The target was 7,8-dihydroneopterin aldolase from Nitriliruptoria, an enzyme of folate biosynthesis. Its binding site spanned helices, loops and strands, and was rich in arginines and acidic residues, with a few small nonpolar patches between them.

Target sequence: MGAGDRIELVGLRAYGRHGVQPEEHTRGQPFVVDVTLSVDLRGAGASDALRDTVDYGALADRVRAAITDTRFDLIEALAEHVAGLALDEPRVEEASVRVAKPHAPVPADVGEVAVSVTRSRESAS

Starting binder, a nanobody of 115 residues: QVQLQESGGGLVQAGGSLRLSCAASGSSISSYNSTWYRQAPGKQREWVATMKRDGSTTYASSVEGRFTLSRDNAKNTVYLQMNSLKPEDTAVYYCNLGRGYLSYWGQGTQVTVSS

Predicted structure:
């Protein structure tokens, strides 16, 4: 792998219904997701060919759909799900996912709640 | 327990053909994406080809048109047909069954293409 080569999807915002509170299920709220993919980019950089890299547009659409079309109690579970989507891309060796709830703190004690996970093809074994 | 056994590697002249097999036990191959990777000495592991759970296939540009994936569900086996082999195809080939971060690997099979 190229040392530290990454593709980043930053600030992917969508409305979802994740959480344990009843109003989170019925009203929903915005979520912000960042996905960092560890991928060797040297081949794509040399060839300038789209098929030599990850189709990050398609991945972004799947992540957006995951936020809107699934329902978890915990954002840890949403983060695990998104990491799995990223690792379905065979070029991806490792995925780091951050899921944030940017809703206002009550009473202004916390600016947001976020979780981050990092998963690789070998972490499941 | 999913276990994978690769076979079919060997020494072949440039322009020749080999068929690699990846036989699975402990679960159905149709429940996973089936992927071949390869690693040449001193190089990083490289993706070669994937058959997704729905049967669709994608190939690295370096092998497209020369390599073909197929699957035999009755034998629980994935095949990689490699035609028009080049010395650059020399590597250890690894089979992987994956679903998200779930990942199972074979031991690898050596392919050596002589000029």

All structures and changes in binding described here were computed, and none was measured in the laboratory. Numbering is sequential along each chain and follows no antibody scheme.

The nanobody's framework supplied much of the starting interface. Its Tyr37 hydrogen-bonded to target Arg121 and the backbone of Pro90, while Trp47 lay against target Pro90 and Arg91. Binder Arg45 formed salt bridges with target Glu93 and Glu122, as did binder Glu64 with target Arg51. From the third complementarity-determining region (CDR3), Gly100, Tyr101 and Ser103 reached target Asp88, Arg119 and Arg121, respectively. Each variant was built from and compared with the reference, meaning the best design up to that point.

The first variant combined p.Arg99Gln, p.Gly100Leu and p.Tyr101Phe in CDR3, and in the model it appeared far worse at binding the target. In the reference, Arg99 had grazed target Asp88, the Gly100 backbone had hydrogen-bonded to that aspartate, and Tyr101 had rested on target Arg119. The variant could not be placed reliably, and the loss could not be assigned to any one mutation.

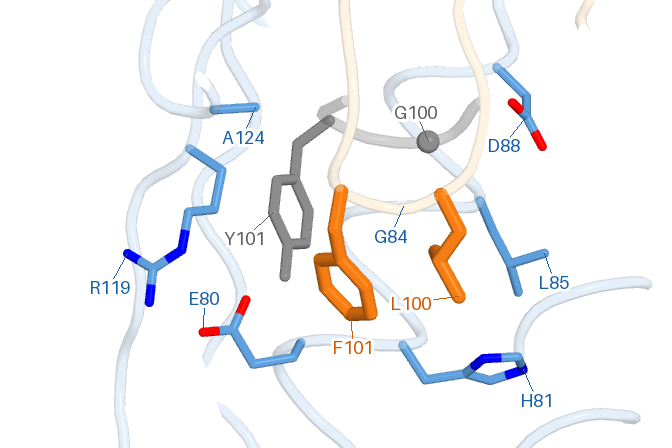
The mutations p.Tyr101Phe and p.Gly100Leu are overlaid on the reference pose near target Asp88 and Arg119, with old side chains gray, new ones orange and target residues blue. Here and below, any dashes link polar atoms that lie close in one sampled model; the description keeps to bonds found in a majority of the models.

When p.Ser103Arg was tried, predicted binding dropped. Ser103 had sat against target Arg121 and hydrogen-bonded to its backbone. No dependable pose emerged for the variant, but a long, positive side chain plausibly fitted poorly beside another arginine.

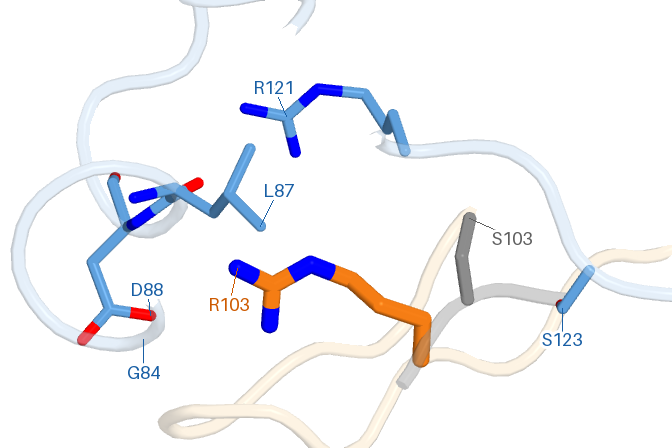
The mutation p.Ser103Arg is shown with target Leu87, Asp88 and Arg121.

Following p.Ser31Leu, p.Lys52Thr and p.Gly98Asn, one in each CDR, the modelled complex showed impaired binding. None of the original residues had held a steady contact with the target, and the variant's placement was uncertain, so contacts did not explain the result.

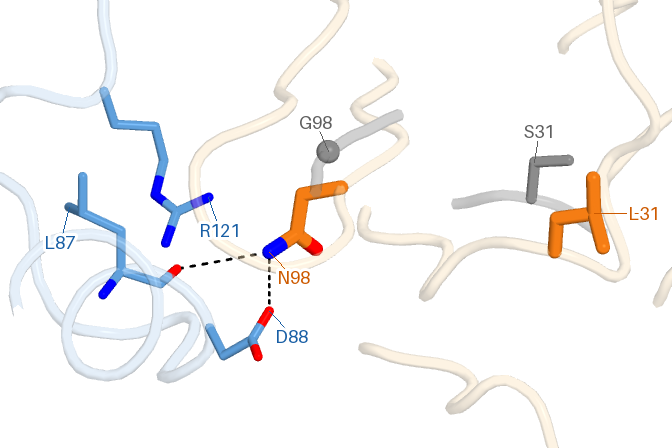
The mutations p.Gly98Asn and p.Ser31Leu are shown with target Leu87, Asp88 and Arg121.

If p.Gly100Leu were made alone, the prediction indicated, binding would be severely compromised. The glycine had brought the CDR3 backbone within hydrogen-bonding distance of Asp88 on a target helix, whereas the leucine variant had no well-defined pose. Glycine permits a close approach and unusual backbone angles, and a side chain may have interfered with either.

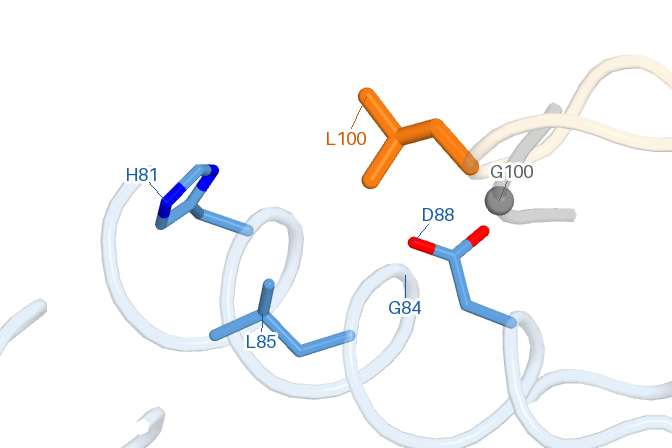
The mutation p.Gly100Leu is shown beside target His81, Gly84, Leu85 and Asp88.

In the model, p.Arg99Gln, p.Gly100Phe and p.Ser103Thr together appeared to leave the nanobody far worse at binding. They altered residues that had met target Asp88 and Arg121, and no trustworthy arrangement replaced the old one. Bulk at position 100 was again a likely cause, although this variant did not isolate it.

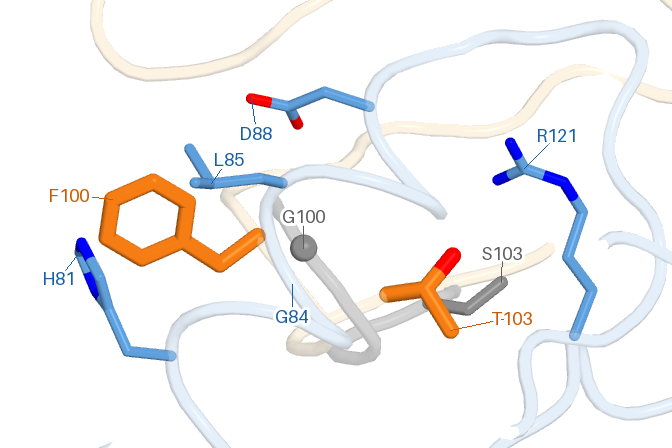
The mutations p.Gly100Phe and p.Ser103Thr are shown with target Gly84, Asp88 and Arg121.

With p.Leu102Val, computed binding held about steady. Neither side chain at this CDR3 position engaged the target consistently, which probably explained the tolerance. Binder Tyr104 gained a contact with target Ala124 to no evident benefit, and the mutation was not kept.

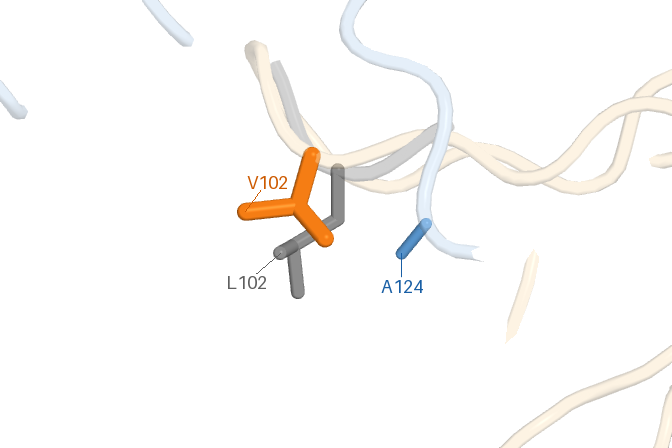
The mutation p.Leu102Val is shown with target Ala124.

Following p.Tyr101Glu, the complex showed greatly impaired binding in the prediction. The tyrosine had packed against target Arg119. A glutamate might have been expected to pair with that arginine, yet the variant could not be positioned with confidence. Loss of packing surface, or repulsion from nearby target Glu80, may have outweighed any attraction.

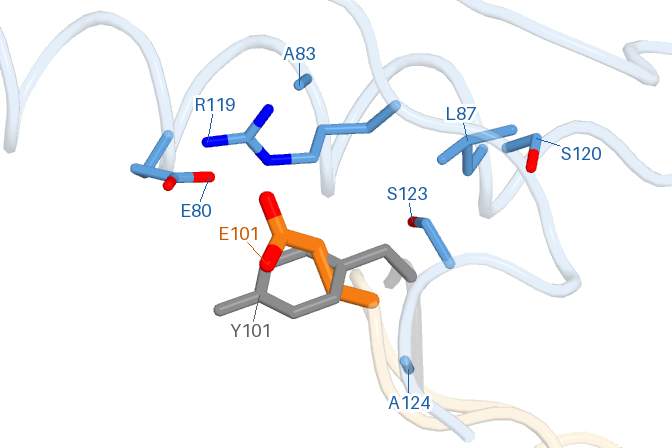
The mutation p.Tyr101Glu is overlaid on the reference pose near target Glu80, Ala83, Leu87 and Arg119.

Were p.Gly100Met and p.Ser103Glu made together, binding would probably be badly compromised, according to the model. The original residues had hydrogen-bonded to target Asp88 and the Arg121 backbone, respectively, and the new ones had no reliable placement. An acid offered near Arg121 evidently did not rescue a variant lacking the glycine.

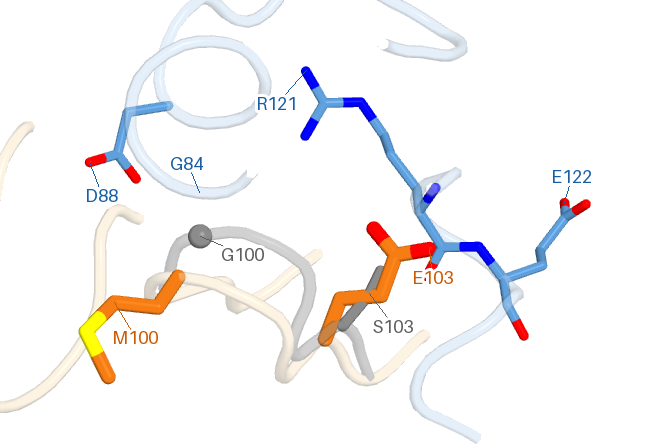
The mutations p.Ser103Glu and p.Gly100Met are overlaid on the reference pose near target Gly84, Asp88, Arg121 and Glu122.

The CDR1 mutation p.Asn33Ala appeared in the model to make the nanobody a worse binder. Asn33 had only brushed target Asp88, and the alanine variant gave an uncertain pose. So faint a contact did not readily account for the loss.

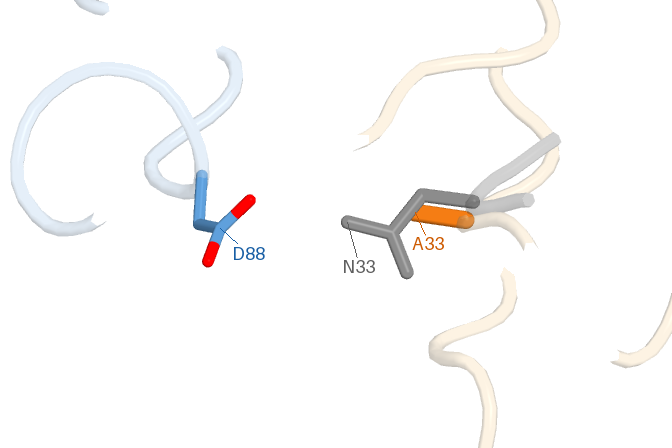
The mutation p.Asn33Ala is shown with target Asp88.

When p.Ser28Asp and p.Ile29Val in CDR1 were tried with p.Lys52Thr in CDR2, predicted binding stayed about level. These positions made no lasting contact with the target before or after. Elsewhere, binder Gln44 lost a hydrogen bond to target Arg42 at no apparent cost. The starting design remained the reference.

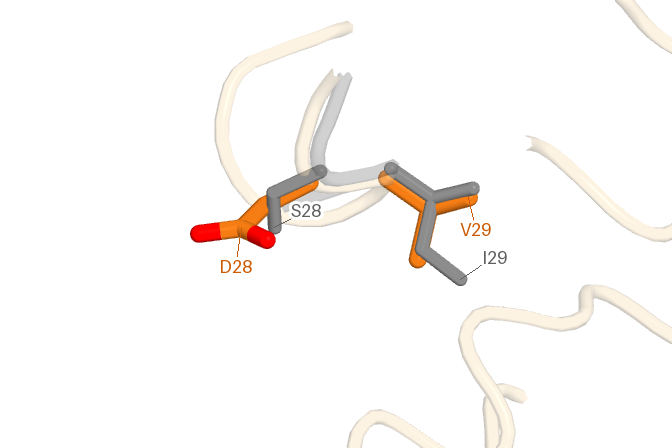
The mutations p.Ser28Asp and p.Ile29Val are shown with no target residue near enough to be drawn.

Following p.Thr35His in CDR1, the modelled complex showed greatly improved binding. Threonine had scarcely reached target Pro90, whereas histidine packed against it. Flat aromatic rings pair well with the proline ring, and the larger side chain probably filled a gap beside binder Tyr37 and Trp47. The backbone of binder Tyr59 also gained a hydrogen bond to target Arg51, while binder Gln44 ceased to pack against target Met1. This variant became the reference.

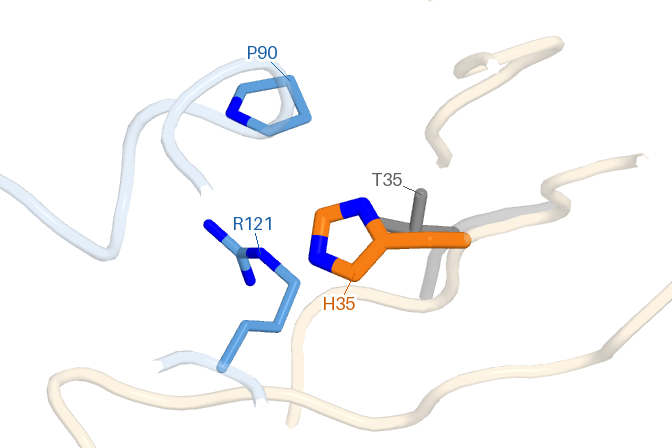
The mutation p.Thr35His is shown with target Pro90 and Arg121.

If p.Tyr59His, p.Asn96Trp and p.Gly100Val were added, binding would be expected to suffer heavily. In the reference, the backbones of Tyr59 in CDR2 and Gly100 had bonded to target Arg51 and Asp88, while Asn96 in CDR3 had lightly touched target Arg121. The variant had no credible pose. Its outcome matched earlier replacements of the glycine, though the other mutations may have contributed.

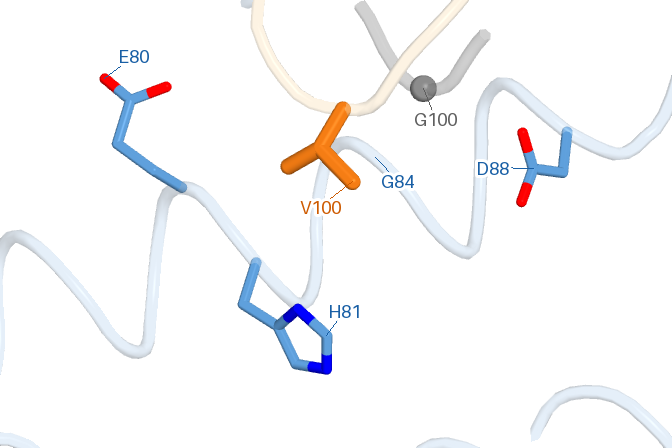
The mutation p.Gly100Val is shown beside target Glu80, His81, Gly84 and Asp88.

In the model, p.Gly100Met, p.Tyr101Arg and p.Ser103Ala appeared to leave the nanobody worse at binding. Met100 kept the backbone hydrogen bond to target Asp88 and lay against His81, Gly84 and Leu85, so a side chain could be accommodated here. Tyr101 had rested on target Glu80 in this reference. Arg101 formed a salt bridge with that glutamate but also pressed against the like charge of target Arg119, and Ala103 gave up the serine's bond to the target Arg121 backbone. Repulsion and the missing bond may have outweighed the added contacts.

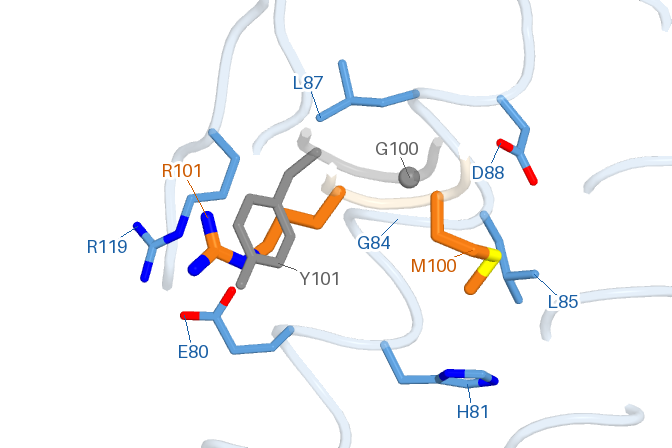
The mutations p.Tyr101Arg and p.Gly100Met are shown with target Glu80, His81, Gly84, Leu85, Asp88 and Arg119.

When p.Tyr59Asp and p.Tyr101His were tried together, predicted binding rose. Asp59 retained the backbone hydrogen bond to target Arg51 and added a salt bridge, and binder Ser61 gained a hydrogen bond to the same arginine. His101 still packed against target Glu80 and now hydrogen-bonded to it as well. Either mutation could have produced the gain, and both passed into the new reference.

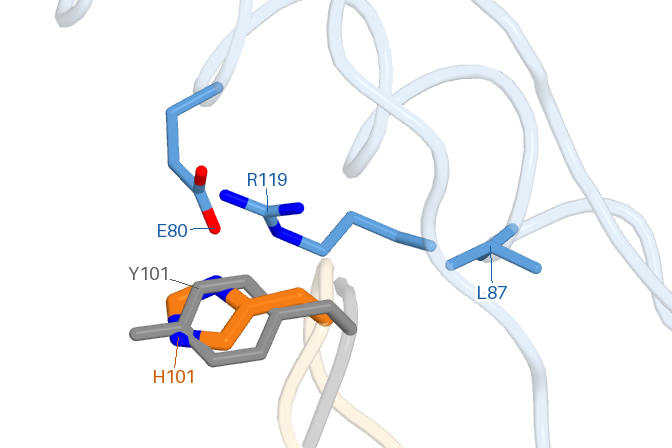
The mutation p.Tyr101His is shown with target Glu80, Leu87 and Arg119.

Following p.Ile29Val, p.Ser31Leu and p.His101Val, the computed complex showed improved binding. Val101 lacked the histidine's hydrogen bond but nestled against target Glu80, Ala83 and Arg119, and binder Tyr37 gained packing against target Pro90. A compact, uncharged side chain plausibly suited the alanine and the nonpolar stems of its charged neighbours. Positions 29 and 31 still had no steady target contact, which made Val101 the likeliest contributor without proving it. All three mutations entered the reference.

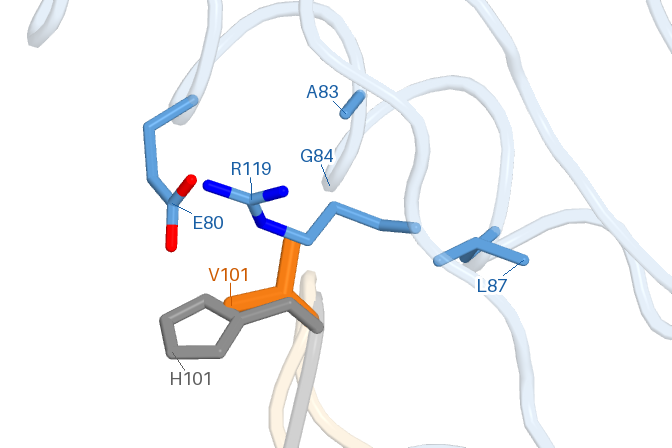
The mutation p.His101Val is shown with target Glu80, Ala83 and Arg119.

If p.Asn96Glu and p.Ser103Ile were made, binding would probably be little changed, by the model's estimate. Glu96 turned a marginal contact with target Arg121 into packing and a salt bridge. Ile103 exchanged the serine's hydrogen bond for nonpolar contact with target Leu87 and Arg121. These gains may have been offset by the lost bond or by the cost of stripping water from charged groups. Neither mutation was retained.

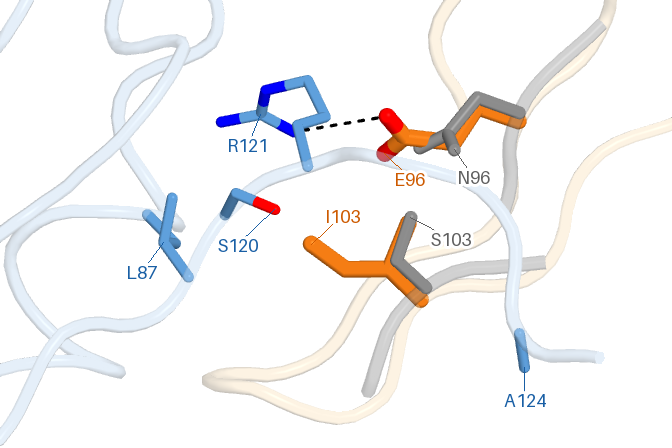
The mutations p.Ser103Ile and p.Asn96Glu are shown with target Leu87 and Arg121.

In the model, p.Asn96Phe, p.Gly100Leu and p.Val101Tyr appeared to leave the nanobody far worse at binding. Phe96 leaned on target Arg121, which asparagine had hardly reached. Leu100, however, met target Gly84 without the backbone bond to Asp88, and Tyr101 touched target Glu80 but not Ala83 or Arg119. The larger residues may have pushed CDR3 out of its close fit against the helix.

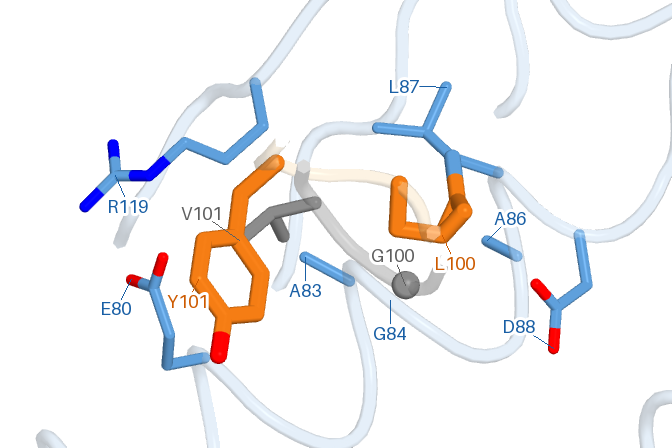
The mutations p.Val101Tyr and p.Gly100Leu are shown with target Glu80, Ala83, Gly84, Asp88 and Arg119.

The best design overall carried p.Ile29Val, p.Ser31Leu, p.Thr35His, p.Tyr59Asp and p.Tyr101Val relative to the start. It was predicted to bind far better than the starting nanobody, and its interface was modelled with confidence.

Final sequence: QVQLQESGGGLVQAGGSLRLSCAASGSSVSLYNSHWYRQAPGKQREWVATMKRDGSTTDASSVEGRFTLSRDNAKNTVYLQMNSLKPEDTAVYYCNLGRGVLSYWGQGTQVTVSS

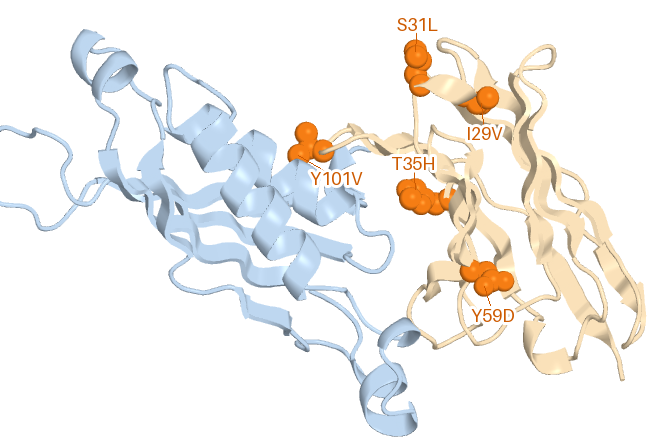
The whole final complex is shown with the target pale blue, the binder pale orange and the side chains that differ from the start as orange spheres.

Taken together, the predictions favoured a binder that surrounded target Pro90 with the rings of His35, Tyr37 and Trp47, the histidine being the only improvement traced to a single mutation. They also retained complementary charges around that patch, with binder Arg45 facing target Glu93 and Glu122, and binder Glu64 facing target Arg51. Hydrogen bonds ran from binder Gln44 to target Arg42, from Ser61 to target Arg51 and Asp52, and from Trp105 to the target Arg121 backbone, although no framework position was tested by mutation. An aspartate at binder position 59 accompanied a gain, but its salt bridge was not among the final design's contacts.

In CDR3, the predictions favoured glycine at 100, with its backbone bonded to target Asp88, and a compact nonpolar residue at 101, between target Glu80 and Arg119. Serine suited position 103, though isoleucine was tolerated alongside Glu96. They disfavoured every variant that replaced Gly100 or put glutamate or arginine at 101 or 103, as well as the exchange of binder Asn33 for alanine.